Scientist: The target is a response regulator from Pseudomonadota.

Target sequence: MPNETLKRILCVEDEADIQAIVRIALEAVGGFELMVCGSGHDALRDAPTYEPDLILLDVMMPKLDGPATLVELRKQPSLKNTPIVFMTAKVQTHEVEQYRKMGAADVIAKPFDPMTLSDTLRGIWNNVP

Starting binder: QFKYEKPRIEKLNELLELIAEWAEAKKAGDEEKAKEVKEEIDVVKPQYPTLYELLKEEKARAAAQ

Co-folded model of the target and the binder:
Amino acid sequence: MPNETLKRILCVEDEADIQAIVRIALEAVGGFELMVCGSGHDALRDAPTYEPDLILLDVMMPKLDGPATLVELRKQPSLKNTPIVFMTAKVQTHEVEQYRKMGAADVIAKPFDPMTLSDTLRGIWNNVP
Amino acid sequence: QFKYEKPRIEKLNELLELIAEWAEAKKAGDEEKAKEVKEEIDVVKPQYPTLYELLKEEKARAAAQ
């Protein structure tokens, strides 16, 4: 049970311009500590040391995509229970169900609203069992 | 050709800067400033979904070339 506020977020996103949107949404608006990884491989390297409270993970990335990255992250003992939230353009019910079956805590539609993304993540965090 | 794509990226950056300014005003408790910046955001923000999709299309075209 999370008994602390959501503080550290790791975001995995390969597009530099979308990374900039995420920084405004989560650092400036949300007040979070934020690490941005440009690839799934960078996330695998850096997430265990960073110890994020939540991982925001893009689905469509070159080489190692979001689903594959989630599978590999879960192999890390320190990240076994860390909430992972996908970002994707495809949020139809069957696709969201597939991502939840993979162990994602939730799915956020792209484009996300930079003014409300932080509230959405806080809501997700507060509902994690 | 590339010149036209630059103004759209700059408009996205303008929106992001306004949002950061709004967030700062809210943190400072400056509700009058926050309201003024929010009015500017409301003019630009309706274009955000289109600007976001055009950004993705530009990257897809560049990667395909």

Colleague: All structures and binding changes here are computed predictions, unconfirmed by measurement.

Scientist: Does the binder edit L55N improve binding?

Colleague: No, predicted binding worsens. Leu55, on the binder's second helix, rests against the target's Asp17, while the shorter, polar Asn makes no lasting contact. The binder shifts, and its Tyr48 loses a hydrogen bond to the target's Phe112 backbone. The starting design remains the incumbent.

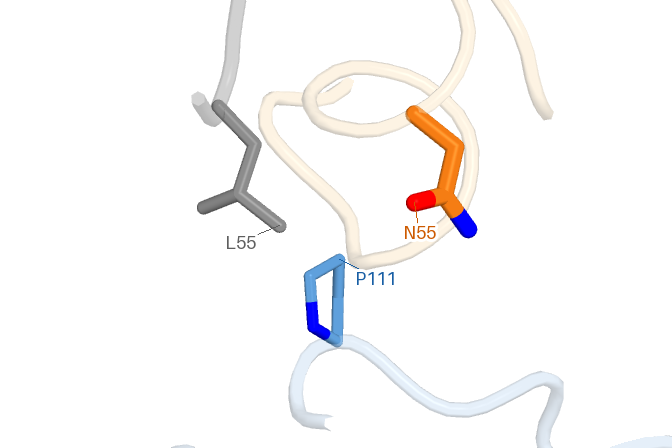
L55N near target Pro111, with the old binder overlaid on the new pose, the old side chain gray, the new orange and target residues blue. These views use one predicted model apiece and draw its polar contacts as dashes; some don't hold up in repeat predictions, and the text doesn't count them.

Scientist: Would you keep W22Y with Y48W?

Colleague: Drop the pair; predicted binding suffers. Tyr22, on the first helix, still meets the target's Met115. Trp48 keeps the backbone bond but trades the target's Pro111 for Ile21. The binder's Lys27 also loses its hydrogen bond to the target's Ala28. Neither edit can be blamed individually.

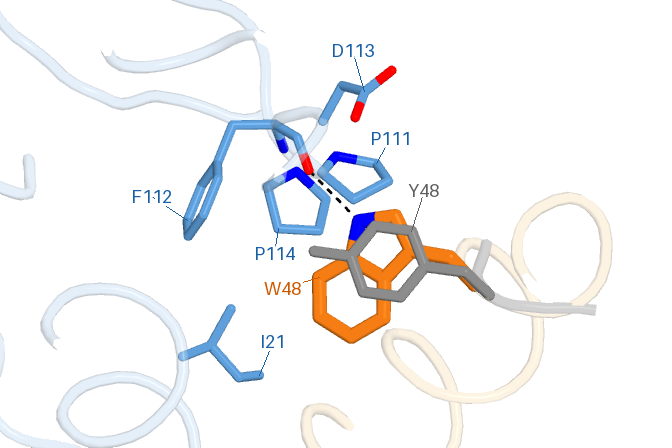
Y48W with target Ile21, Pro111, Phe112 and Pro114.

Scientist: Does the binder do better with A20S and K45E?

Colleague: No, it is predicted to do far worse, with no reliable placement. The binder's Ala20 only grazes the target, but its Lys45 forms a salt bridge with the target's Asp113. Glu could repel that carboxylate, though Ser may contribute too.

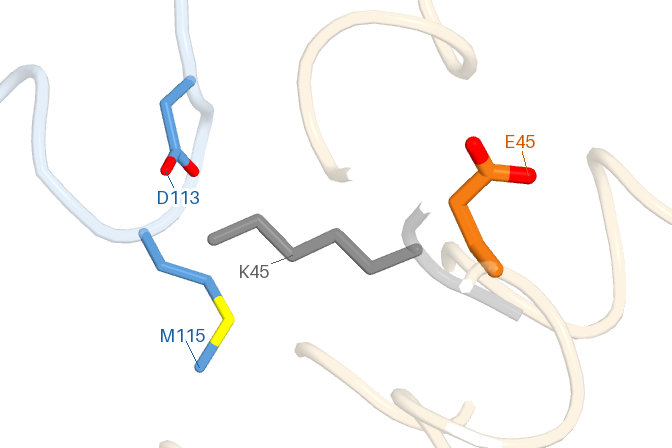
K45E with target Asp113 and Met115.

Scientist: Does Y48F reduce affinity?

Colleague: Yes, predicted affinity falls sharply, and the binding arrangement becomes uncertain. Tyr48 lies against the target's Pro111 and Pro114 and bonds to its Phe112 backbone. Phe removes only the hydroxyl, which suggests that this hydrogen bond matters.

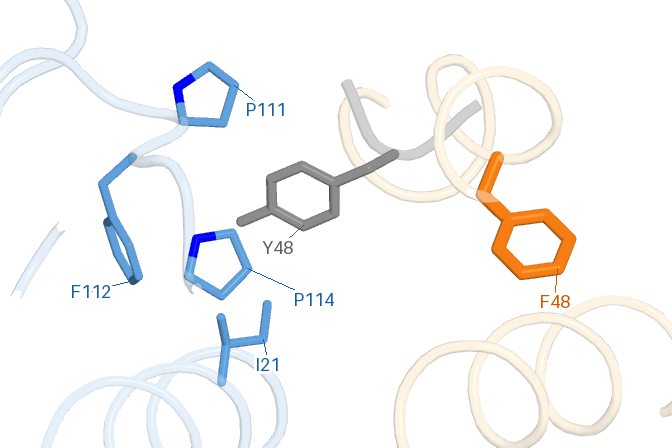
Y48F overlaid on the earlier pose, with target Pro111, Phe112 and Pro114.

Scientist: Does I19N improve binding?

Colleague: No, predicted binding is much worse, without a dependable pose. The binder's Ile19 nestles among the target's Ile24, Pro114 and Met115. An amide there would probably give up water without finding polar partners.

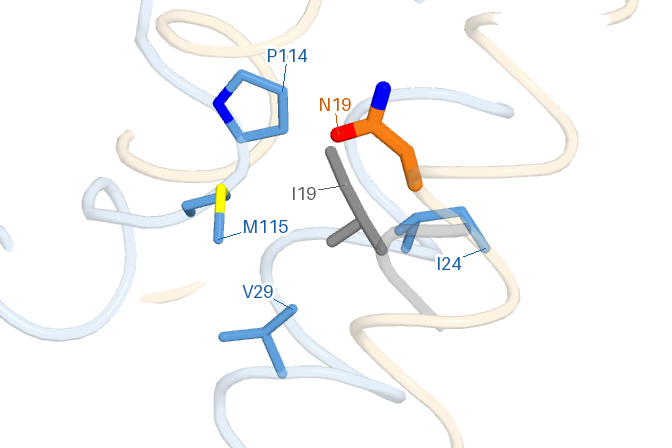
I19N overlaid on the earlier pose, with target Ile24, Pro114 and Met115.

Scientist: Keep or drop Y48R?

Colleague: Drop it; predicted binding suffers badly, and no convincing complex emerges. Arg can donate hydrogen bonds, but a flexible, charged chain is presumably a poor substitute for a ring against the target's prolines.

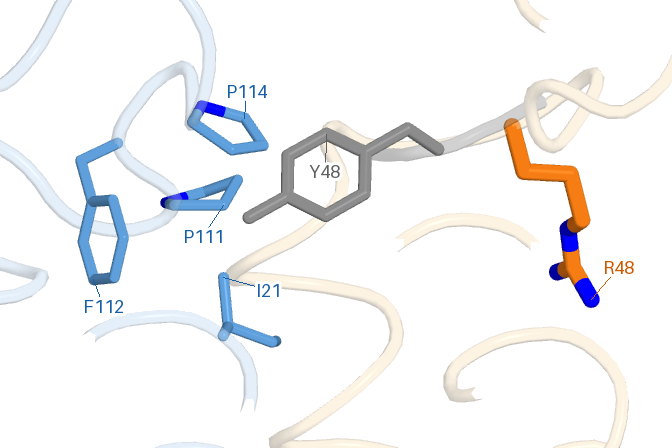
Y48R overlaid on the earlier pose, with target Pro111, Phe112 and Pro114.

Scientist: Is binding better with A23K and Y48F?

Colleague: No, it is computed to be far worse, with the placement unresolved. The binder's Ala23 touches the target's Val29, where Lys might crowd. But Y48F alone already does comparable damage, so this round says little about Lys.

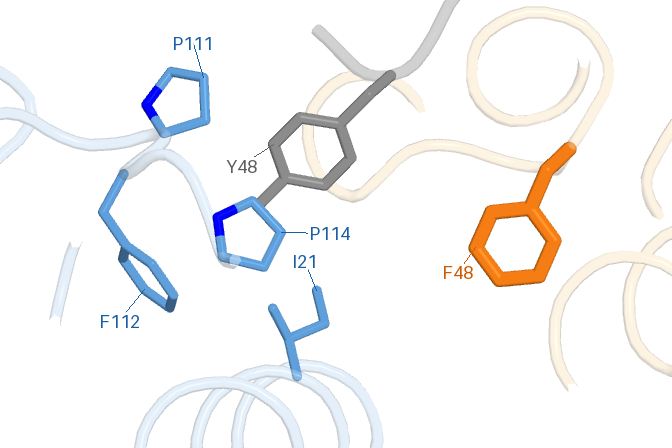
Y48F from this pair, overlaid on the earlier pose, with target Pro111, Phe112 and Pro114.

Scientist: Do K45L and P49T reduce affinity?

Colleague: No, predicted affinity rises, making this the incumbent. Leu45 gives up the Asp113 salt bridge and Met115 contact to lean on the target's Pro114. Thr49 settles against its Pro111, which Pro49 only brushes. The binder shifts: its Tyr48 loses the backbone bond, while its Arg8 gains a salt bridge with the target's Asp17. The new seating may explain the gain, but the credit belongs to the pair.

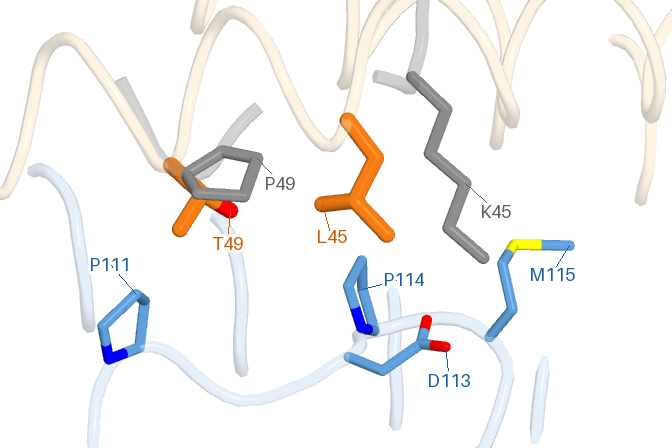
K45L and P49T with target Pro111, Asp113, Pro114 and Met115.

Scientist: Does I19F improve on that?

Colleague: No, predicted binding is far worse, and the pose is unreliable. Phe is hydrophobic, like Ile, but may be too bulky between the target's Ile24, Pro114 and Met115. Taken with Asn, this suggests that both shape and chemistry count.

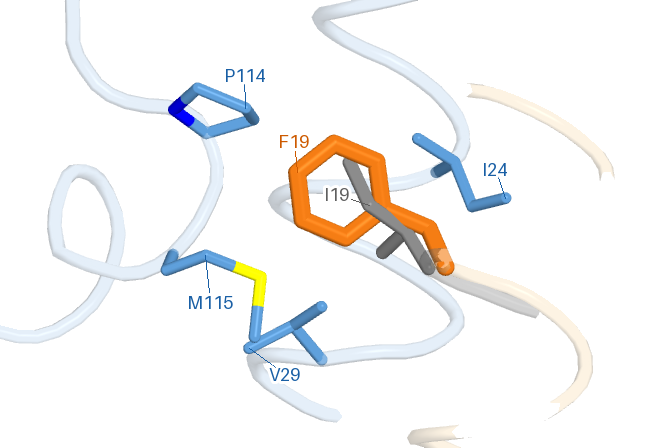
I19F overlaid on the earlier pose, with target Ile24, Pro114 and Met115.

Scientist: Would you keep L16R?

Colleague: Drop it; modelled binding weakens. The binder's Leu16 covers Ala20, Ile21 and Ile24 on a target helix. Arg retains only Ala20, probably because its charged tip suits that greasy surface poorly.

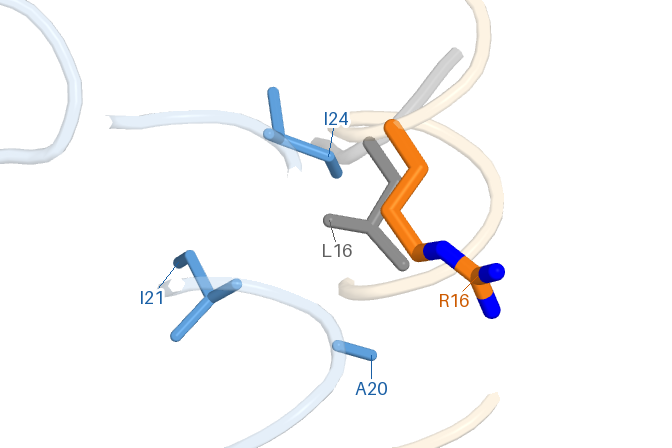
L16R with target Ala20, Ile21 and Ile24.

Scientist: Does the binder do better with Y48H?

Colleague: No, far worse in the prediction, with no trustworthy placement. In the incumbent, Tyr48 lies against the target's Ile21. The smaller, more polar His ring may cover it inadequately.

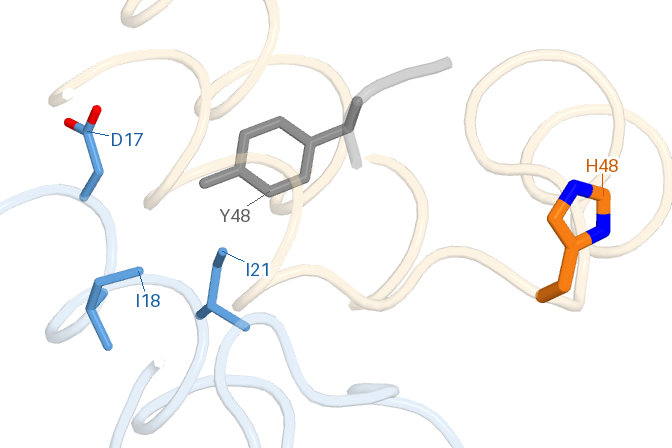
Y48H overlaid on the earlier pose, with target Asp17, Ile18 and Ile21.

Scientist: Does L16Q reduce affinity?

Colleague: Yes, predicted affinity drops steeply. Gln reaches the target's Ile24 but loses Ala20 and Ile21. As with Arg, a polar end seems to spoil hydrophobic packing, though the contacts don't explain why Gln fares worse.

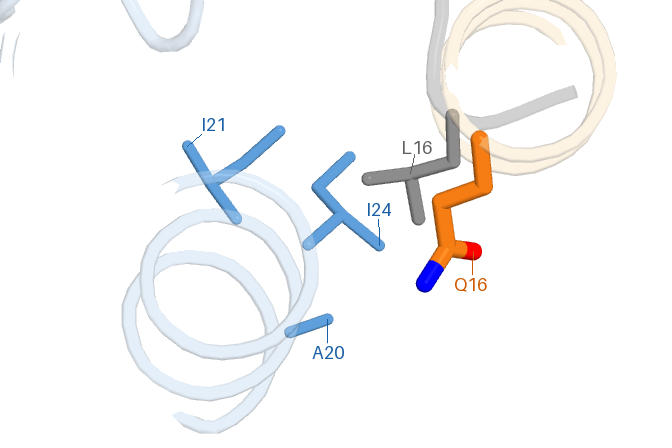
L16Q with target Ala20, Ile21 and Ile24.

Scientist: Does L15Q improve binding?

Colleague: No, computed binding is much worse, and the arrangement is uncertain. The binder's Leu15 only skims the target's Pro114, so direct contact hardly explains it. Leu might help hold the binder's helices together.

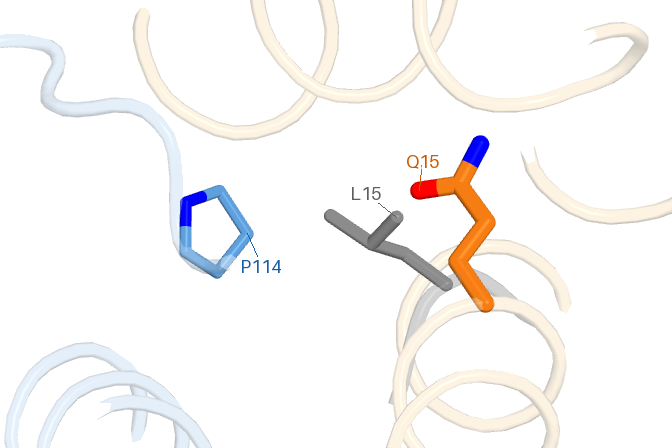
L15Q with target Pro114.

Scientist: Keep or drop E53D?

Colleague: Either way; predicted binding is about the same. The binder's Glu53 is marginally in touch with the target's Pro111, and the shorter Asp makes no persistent contact, so little seems at stake. The incumbent stays.

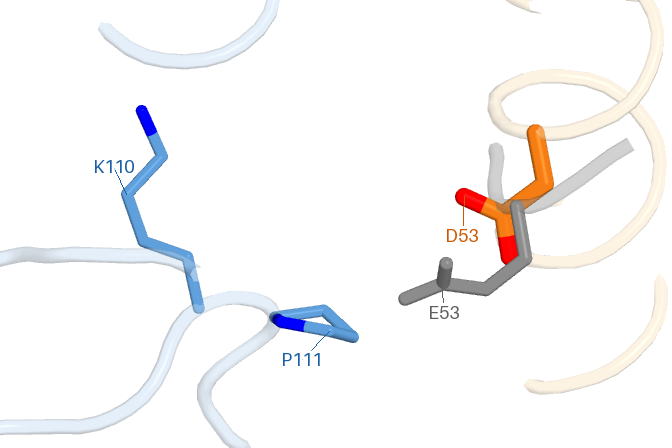
E53D with target Lys110 and Pro111.

Scientist: Is binding better with W22Y alone?

Colleague: Yes, it is predicted to be better, and this becomes the incumbent. Tyr, like Trp, touches the target's Val29 and Met115. The binder's Ala23 regains Val29 and its Tyr48 rests on the target's Asp17, although its Leu16 loses Ile24 and its Ile19 loses Met115. The smaller ring may let the helices settle more comfortably.

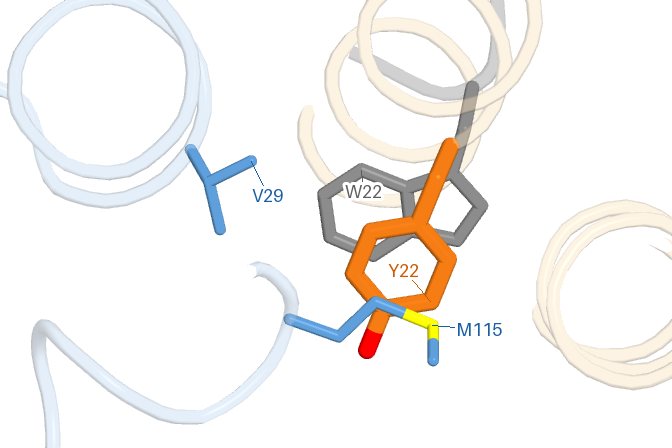
W22Y with target Val29 and Met115.

Scientist: Does T49M reduce affinity?

Colleague: Yes, predicted affinity falls a long way. Both Thr and Met touch the target's Pro111, so the contacts leave this unexplained. The longer chain may simply fit poorly.

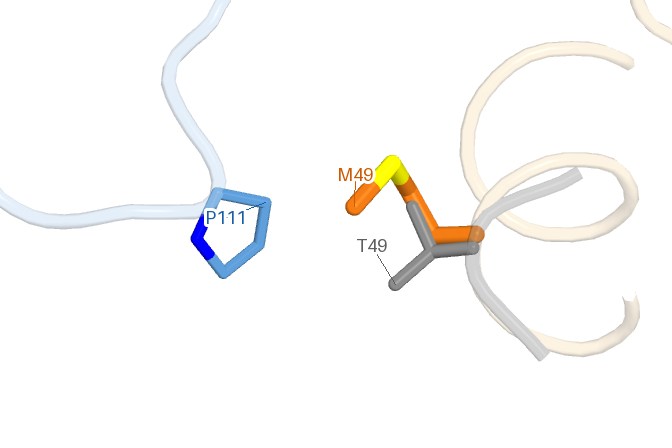
T49M with target Pro111.

Scientist: Does R8M improve binding?

Colleague: No, predicted binding is far worse, with no well-defined pose. Uncharged Met cannot replace Arg8's salt bridge to the target's Asp17, which appears to anchor the shifted binder.

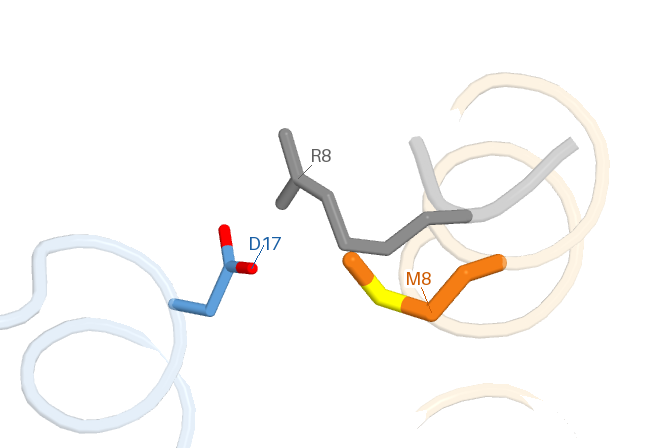
R8M with target Asp17.

Scientist: Would you keep Y48W on this incumbent?

Colleague: Keep it; predicted binding improves. Like Tyr, Trp hydrogen-bonds to the target's Asp17 and lies against Asp17 and Ile21. The binder's Arg8 and Tyr52 now also press against Asp17. The broader ring may fill the site better while still offering a donor. W22Y and Y48W lose together in the second round yet each helps after K45L and P49T, so their value seems to depend on how the binder sits.

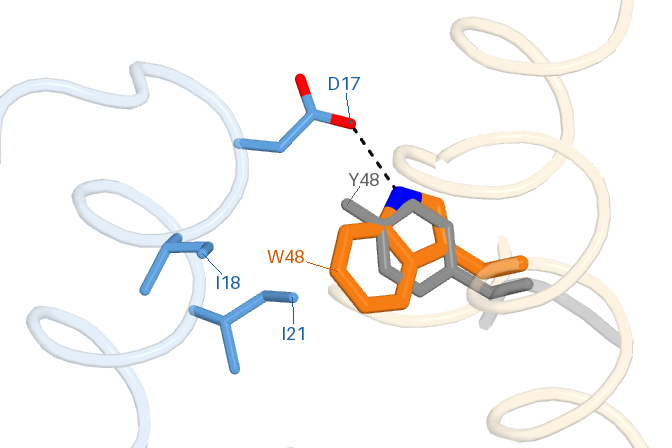
Y48W with target Asp17, Ile18 and Ile21.

Scientist: Which design is best overall?

Colleague: This one, carrying W22Y, K45L, Y48W and P49T. It is predicted to bind far better than the start, with a confidently modelled interface.

Final binder: QFKYEKPRIEKLNELLELIAEYAEAKKAGDEEKAKEVKEEIDVVLPQWTTLYELLKEEKARAAAQ

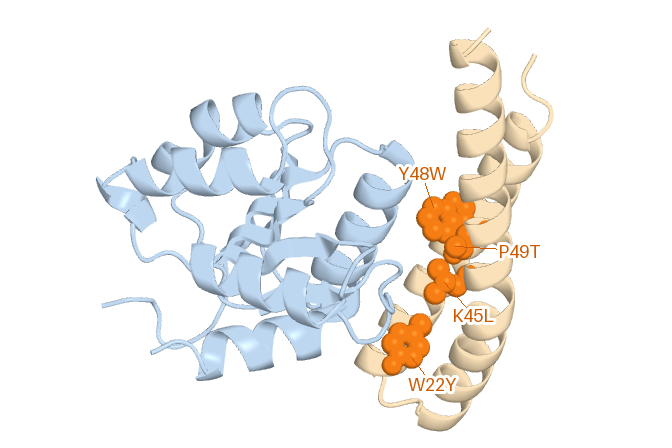
The final complex, with the target pale blue, the binder pale orange and side chains that differ from the start as orange spheres.

Scientist: What does this target want from a binder?

Colleague: The predictions favor hydrophobic coverage of the target's Ile21, Ile24, Val29, Pro114 and Met115, with polar anchors alongside. On the binder's first helix, Leu12, Leu15, Leu16 and Ile19 supply aliphatic packing, Tyr22 lays a ring against Val29 and Met115, and Ala23 fits beside the target's Ala28 and Val29. On the second, Lys38 and Ile41 flank Met115.

The target's Asp17 favors a positive charge at binder position 8 and a large aromatic hydrogen-bond donor at 48, preferably Trp in this pose. The binder's Tyr52 adds a hydrogen bond to the target's Glu15. Leu45 and Thr49 are favored as a pair, although neither keeps a clear target contact in the final model.

The predictions argue against polar replacements at binder positions 15, 16, 19 and 55, extra bulk at 19, Met at 8 or 49, and Phe, His or Arg at 48.